Side-chain choices in a minibinder against a Dorea PucR protein

The target is a PucR C-terminal helix-turn-helix domain-containing protein from Dorea, or possibly one domain of it: MGKSTPVFQVHHSYESALTAINTLTNTSENFALFDDLTLQLILSSVTDDTRNHFLQKTISGLSTQDLDIIKVYFSEDMSLIRTCGKLYLHKNTLQYKLNRIHKITGLNPRKFQDAVLLYLAVLLRTNL

The starting design is a 64-residue minibinder: SRRRRITRRMQRTARFILSLLASGLRNIRRRADAFVRRIREEEGDEENAELAARLLDKFLRIFQ

Folding the sequences together gives this model.
């Protein structure tokens, strides 16, 4: 029986939220208990200049539909079948759109490392 | 399962990258190297450490 990490309770300051993220990253066995509010606080602590630079380098040139595809694809654990179901797309259409995202951004949504960067960009853009 | 492992790996490294962004990007190469070493040494997960290292290398290149 695995031990669950206590739900981290932080003051509402951005510094406390950053400390919580570093602590969970370094010592926690169960990151799934990290709540969405703490993540939103950390996302909002990123300066406008840093955020805009990262967004320009990652998702510049993508449409709103492209961003939704990235969000759903990542949320469905990069499953083509489940993503097609949620977006009401045929598999070939989704593959075409993923290929275009790769061409526009230089980041391949099917590769783990690229998908993470695309997902972070979507999170940073939609947080405002 | 594979789905759970991928989600966990993505969340942990993504949260670390967010901490780098929020901290103003100070000492990001040293902090990234330490993060990868921690995964390798403390988790014993060489596959995850290699994935994190490649991701962090791509991330660092965005800001160079």
């Amino acid at each position: 029986m695995g031990k669950s990490t206590p739900v981290f309770q932080v003051h509402h300051s951005y510094e406390s939220a950053l400390t919580a993220i570093n602590t969970l990253t370094n010592t926690s066995e169960n990151f799934a208990l990290f709540d969405d509010l703490t993540l939103q606080l950390i996302l909002s602590s990123v300066t406008d200049d840093t955020r805009n630079h990262f967004l320009q380098k990652t998702i510049s040139g993508l449409s709103t539909q492209d961003l939704d595809i990235i969000k759903v694809y990542f949320s469905e654990d990069m499953s083509l079948i489940r993503t097609c179901g949620k977006l009401y797309l045929h598999k070939n259409t989704l593959q075409y759109k993923l290929n275009r995202i790769h061409k526009i951004t230089g980041l391949n949504p099917r590769k783990f490392q690229d998908a993470v960067l695309l997902y972070l960009a979507v999170l940073l853009r939609t947080n405002l | 399962s594979r789905r759970r492992r991928i989600t966990r790996r993505m969340q942990r490294t993504a949260r670390f990258i967010l901490s780098l962004l929020a901290s103003g990007l100070r000492n990001i190469r040293r902090r990234a190297d330490a993060f990868v070493r921690r995964i390798r040494e403390e988790e014993g997960d060489e596959e995850n450490a290699e994935l994190a290292a490649r991701l962090l290398d791509k991330f660092l290149r965005i800001f160079q």

The site is mostly helical. Nonpolar target residues, including Ile42, Phe54, Phe74, Phe112, Val116 and Leu120, share it with polar ones such as Asp77, Gln113 and Asp114. The binder meets them mainly with its first and third helices.

All structures and binding effects here are computed, and none is measured. Each variant is compared with the parent sequence, the best design so far, and its mutations are carried forward only where stated.

What does Arg15Leu, in the binder's first helix, do to binding?

Prediction: Binding is expected to stay about the same. Arginine lies against target Phe31 and Phe34 and hydrogen bonds to the Phe31 backbone. Leucine gives up that bond and touches target Leu24 and Phe31, so the new nonpolar contact may offset the loss.

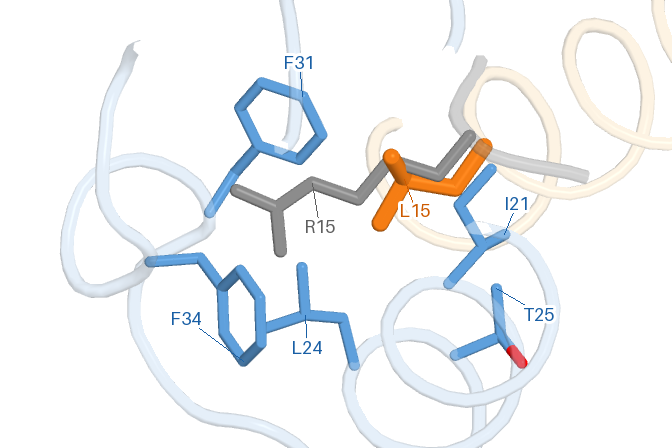
Arg15Leu, with the old side chain gray, the new one orange, and target residues including Leu24, Phe31 and Phe34 blue. These views use one predicted model apiece and draw its polar contacts as dashes; the text counts only contacts that most of the models share.

How does Ala22Phe, further along that helix, fare?

Prediction: It is predicted to weaken binding greatly. Alanine only grazes target Leu18, Ile42, Ser45 and Val46, and with phenylalanine the binder cannot be placed reliably. There is probably too little room for a ring.

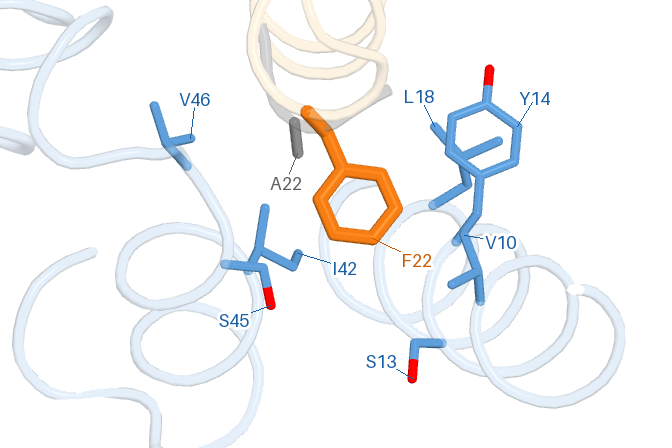
Ala22Phe near target Tyr14, Leu18, Ile42, Ser45 and Val46.

What follows from combining Arg15Val, Leu18Arg and Leu51Lys?

Prediction: Modelled binding weakens sharply, and no dependable complex emerges. In the parent sequence, Leu18 rests on target Ile42 and Leu120, and third-helix Leu51 on target Phe112. Placing charges against these nonpolar groups is a likely cost, though no single mutation can be blamed.

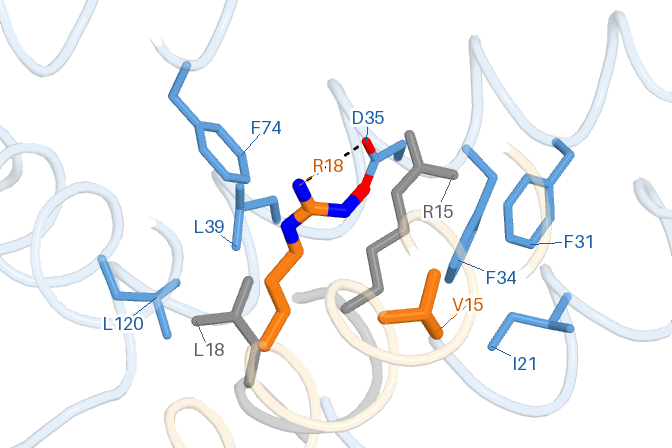
Leu18Arg and Arg15Val with target Phe31, Phe34, Leu39 and Leu120.

What is the effect of Arg12Trp in the first helix?

Prediction: This mutation is predicted to weaken binding. Arginine lies against target Phe31, which tryptophan hardly reaches. The binder shifts and gains some contacts, but its Arg15 leaves target Phe34 and its Phe63 leaves target Thr50. Neighboring aromatic rings do not necessarily stack.

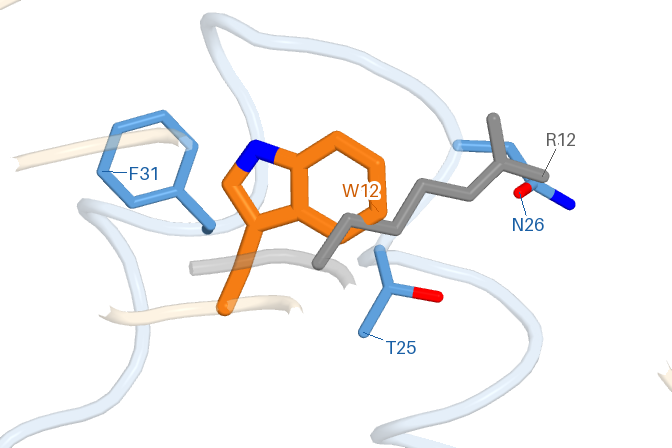
Arg12Trp beside target Thr25, Asn26 and Phe31.

How do Arg15Lys, Leu21Glu and Phe59Val act together?

Prediction: They are predicted to weaken binding severely, leaving the binder's position uncertain. Binder Leu21 normally meets target Val46 and Thr50, while Phe59, in the third helix, covers target Phe54 and Leu117. Charging one nonpolar contact and shrinking another could both contribute.

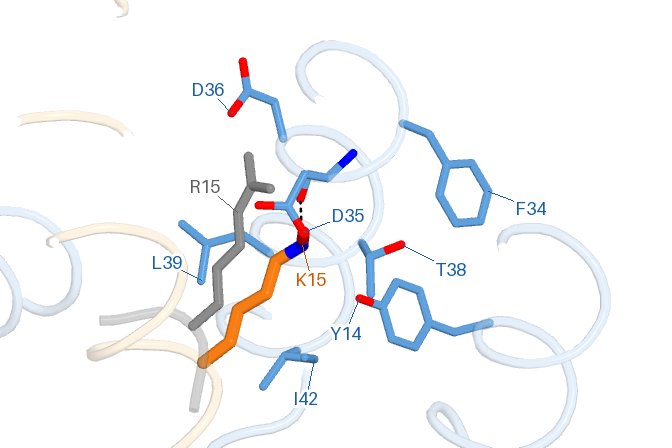
Arg15Lys near target Phe34, Asp35, Asp36 and Leu39.

What happens with Leu21Ile and the second-helix mutation Glu42Phe?

Prediction: The pair is predicted to weaken binding. Isoleucine keeps target Val46 but exchanges Thr50 for Phe54 and Leu124, while binder Phe42 finds no lasting partner. Binder Ala14 also loses target Leu120. Isoleucine's branch near the backbone may alter the fit, but the two effects cannot be separated.

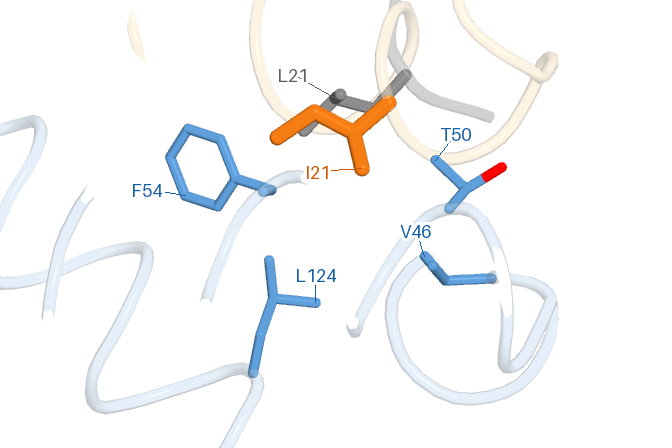
Leu21Ile among target Val46, Thr50, Phe54 and Leu124.

What do Thr7Met and Met10Phe do, early in the first helix?

Prediction: Together they are predicted to strengthen binding greatly, and this variant becomes the parent sequence. Position 7 trades a hydrogen bond to target Asp77 for contact with target Phe74 and Phe112. Position 10 keeps target Phe112 and Val116, leaves Phe74 and Met78, and adds Gln113. The pair plausibly covers this aromatic patch better, though neither earns the credit alone.

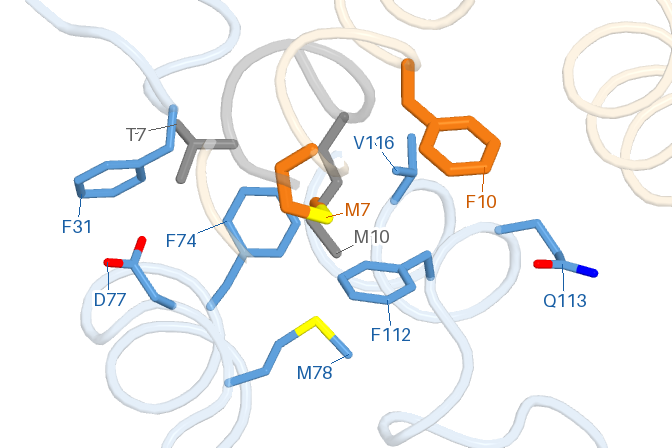
Thr7Met and Met10Phe with target Phe74, Asp77, Phe112 and Val116.

How does a variant with Arg8Asn, Gln11Leu and Ala22Asn compare?

Prediction: Binding is expected to weaken greatly. Binder Gln11's hydrogen bonds to the backbone of target Ala32 and Leu33 give way to a leucine contact with target Phe34. Binder Asn8 reaches target Phe31, and Asn22 bonds to target His11 while touching Tyr14 and Ser45. Crowding at position 22 may outweigh these additions.

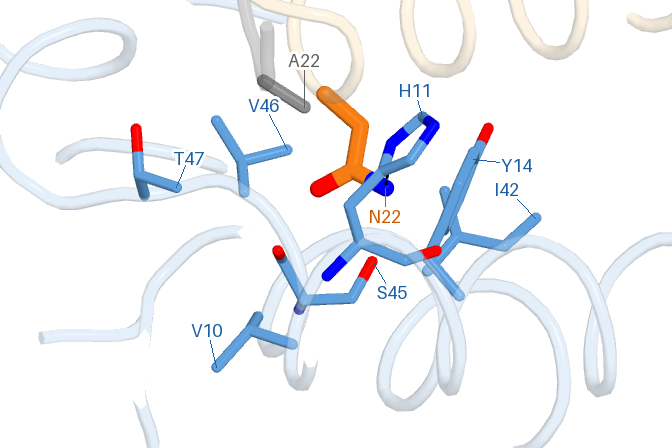
Ala22Asn near target His11, Tyr14 and Ser45.

What comes of pairing Ile6Glu with Arg15Leu?

Prediction: The combination is predicted to weaken binding. Binder Ile6 sits against target Phe112, which glutamate merely brushes. Position 15 loses target Phe34 and a salt bridge to Asp36, gaining target Ile21, Leu24, Thr25 and Phe31. Arg15Leu's earlier neutrality casts suspicion on Ile6Glu, but that earlier parent sequence has no such bridge to lose.

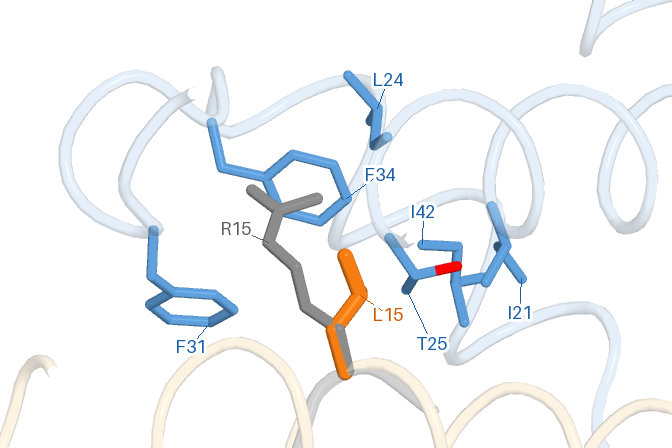
Arg15Leu, with the old binder overlaid on the new pose, near target Ile21, Leu24, Thr25 and Phe31.

How does binding respond to Arg15Phe with Leu21Asn?

Prediction: It weakens markedly in the model, which finds no trustworthy arrangement. In the parent sequence, Leu21 touches target Val46, Thr50 and Phe54. Polar asparagine probably suits that largely nonpolar surface poorly, although Arg15Phe may contribute.

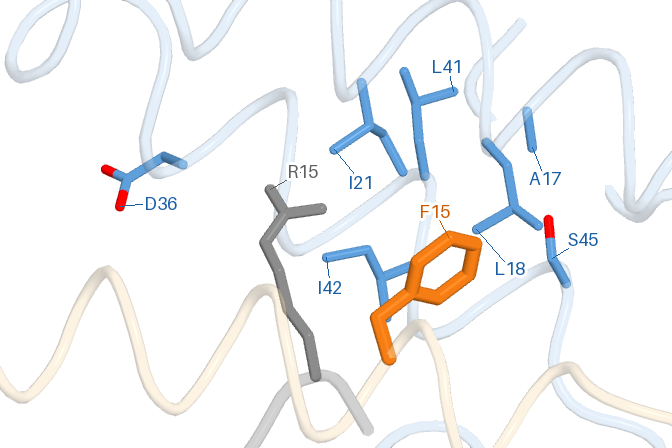
Arg15Phe with target Ile21, Asp36, Leu41 and Ile42.

What about Ala22Met with Leu25Thr, in the loop after the first helix?

Prediction: These mutations are predicted to weaken binding greatly. Methionine reaches target Tyr14, Ala17, Ile21, Ile42 and Ser45, but threonine loses leucine's hold on target Thr50. Binder Met7 also leaves target Phe74, and binder Leu18 leaves target Leu43. Extra contact at one spot may come at the expense of the wider fit.

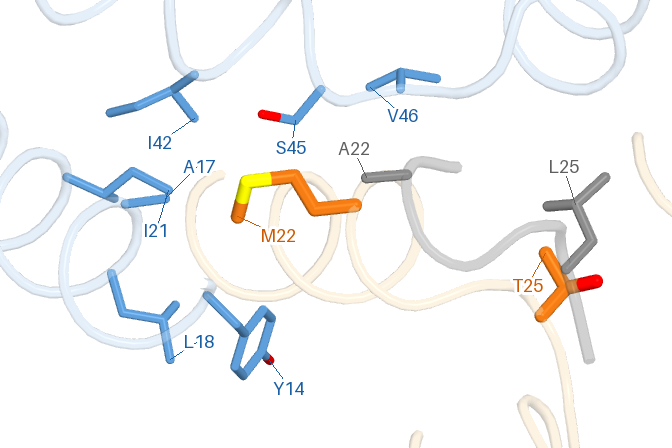
Ala22Met and Leu25Thr with target Tyr14, Ile21, Ile42 and Ser45.

Where do Arg15Leu, Leu18Ile and Ala22Ile leave the design?

Prediction: Its computed binding is much weaker. Position 15 trades target Phe34 and Asp36 for target Ile21. Position 18 keeps target Leu43 and Leu120 but loses Phe34 and Ile42, while binder Ile22 presses on target Tyr14, Ile42 and Ser45. Bulk at position 22 is again a plausible cause, though not isolated here.

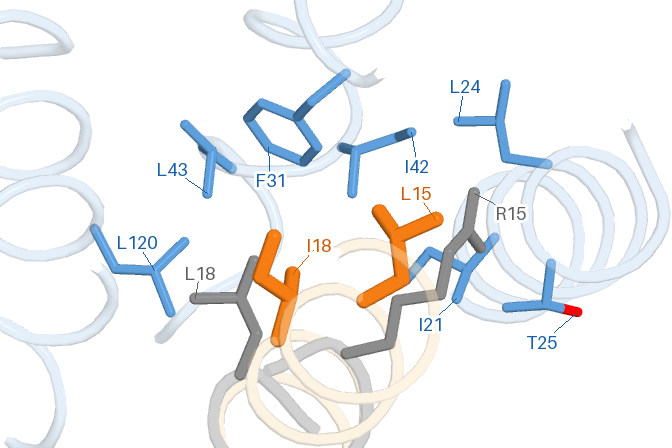
Leu18Ile and Arg15Leu near target Ile21, Ile42, Leu43 and Leu120.

What results from Gln11Asn, Arg15Met and Ile17Leu?

Prediction: Modelled binding is essentially unchanged. The binder shifts, with Asn11 meeting target Phe31 in place of the earlier backbone bonds, and Met15 meeting target Leu39 in place of Phe34 and Asp36. Position 17 retains target Leu120. The polar contacts of binder Gln11 and Arg15 therefore seem replaceable.

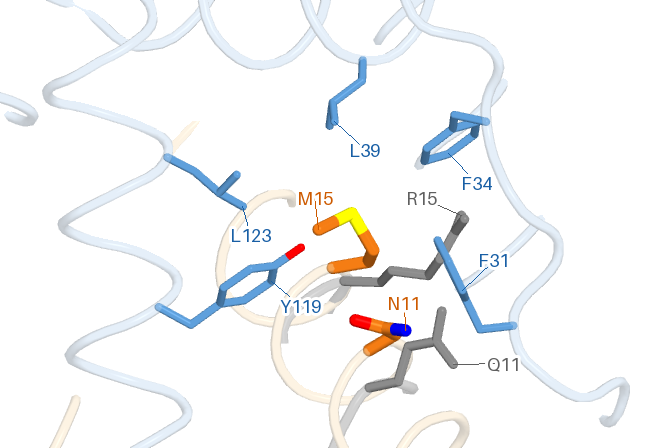
Arg15Met and Gln11Asn, with the old binder overlaid on the new pose, near target Phe31, Phe34 and Leu39.

What does Leu21Tyr do on its own?

Prediction: It is predicted to weaken binding drastically, and the binder has no convincing placement. Leucine fits against target Val46, Thr50 and Phe54, where tyrosine's larger ring and hydroxyl are probably hard to accommodate.

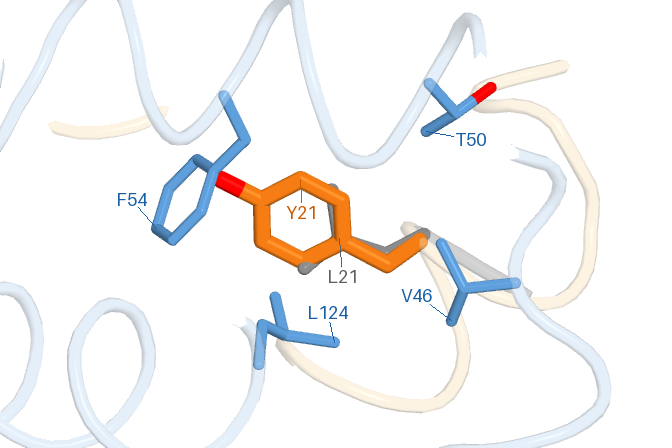
Leu21Tyr, overlaid on the earlier design's pose, with target Val46, Thr50, Phe54 and Leu124.

How does Leu55Thr, in the third helix, affect binding?

Prediction: It is predicted to strengthen binding, and it joins the parent sequence. Threonine keeps target Gln113 and Val116 but releases Leu117. The binder shifts, bringing its Phe10 onto target Phe74, its Arg9 onto target Phe112, and its Arg3 into a hydrogen bond with the target Asp77 backbone. Some contacts go, including binder Arg4's salt bridge to that aspartate. The smaller side chain may let the first helix settle more favorably.

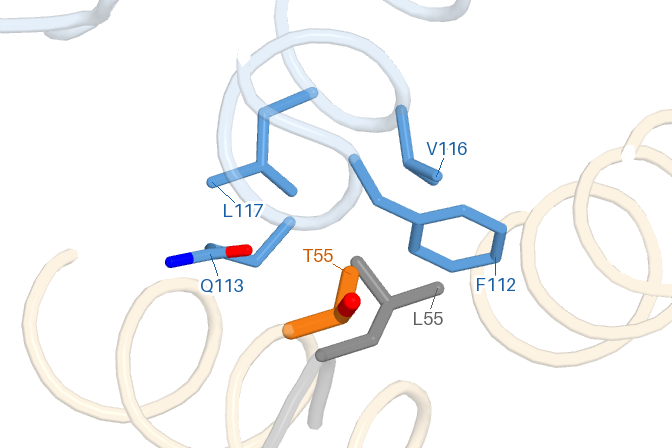
Leu55Thr beside target Phe112, Gln113, Val116 and Leu117.

What is the outcome of Gln11Phe, Arg30Glu and Arg54Ala?

Prediction: The set is predicted to strengthen binding and is carried forward. Binder Gln11 now only skims target Phe31, whereas phenylalanine lies against target Tyr119. Position 30, in the second helix, makes no lasting target contact either way, and position 54 keeps target Gln113. The aromatic pairing is an appealing explanation, but the reduced positive charge could also matter.

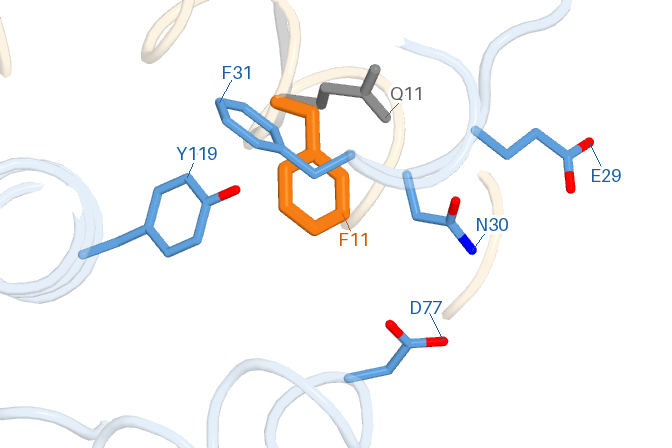
Gln11Phe, with the old binder overlaid on the new pose, near target Glu29, Phe31 and Tyr119.

The best design overall carries Thr7Met, Met10Phe, Gln11Phe, Arg30Glu, Arg54Ala and Leu55Thr. Its interface is modelled with confidence, and it is predicted to bind much more strongly than the start.

Its sequence is: SRRRRIMRRFFRTARFILSLLASGLRNIRERADAFVRRIREEEGDEENAELAAATLDKFLRIFQ

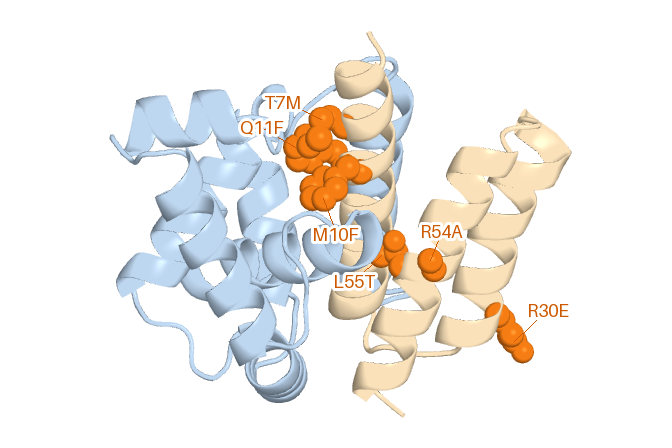
The final complex, with the target pale blue, the binder pale orange, and side chains that differ from the start as orange spheres.

Against this target, the predictions favor a long nonpolar face on the binder's first helix. Met7, Phe10 and Phe11, each introduced alongside other mutations, together cover target Phe74, Met78, Phe112, Val116 and Tyr119. Further along, the favored pattern is leucine at 18 against target Ile42 and Leu43, leucines at 21 and 25 around target Thr50, and a small alanine at 22. On the third helix, threonine is preferred to leucine at 55. The best design also retains Phe59, Ile62 and Phe63 around target Phe54, and Lys58 paired with target Asp114.

Binder position 15 appears to tolerate some substitution. The predictions disfavor enlarging Ala22, replacing Leu21, or putting tryptophan at 12. On the less direct evidence of combined mutations, they also disfavor charges at binder positions 6, 18 and 51, and smaller side chains at 25 and 59.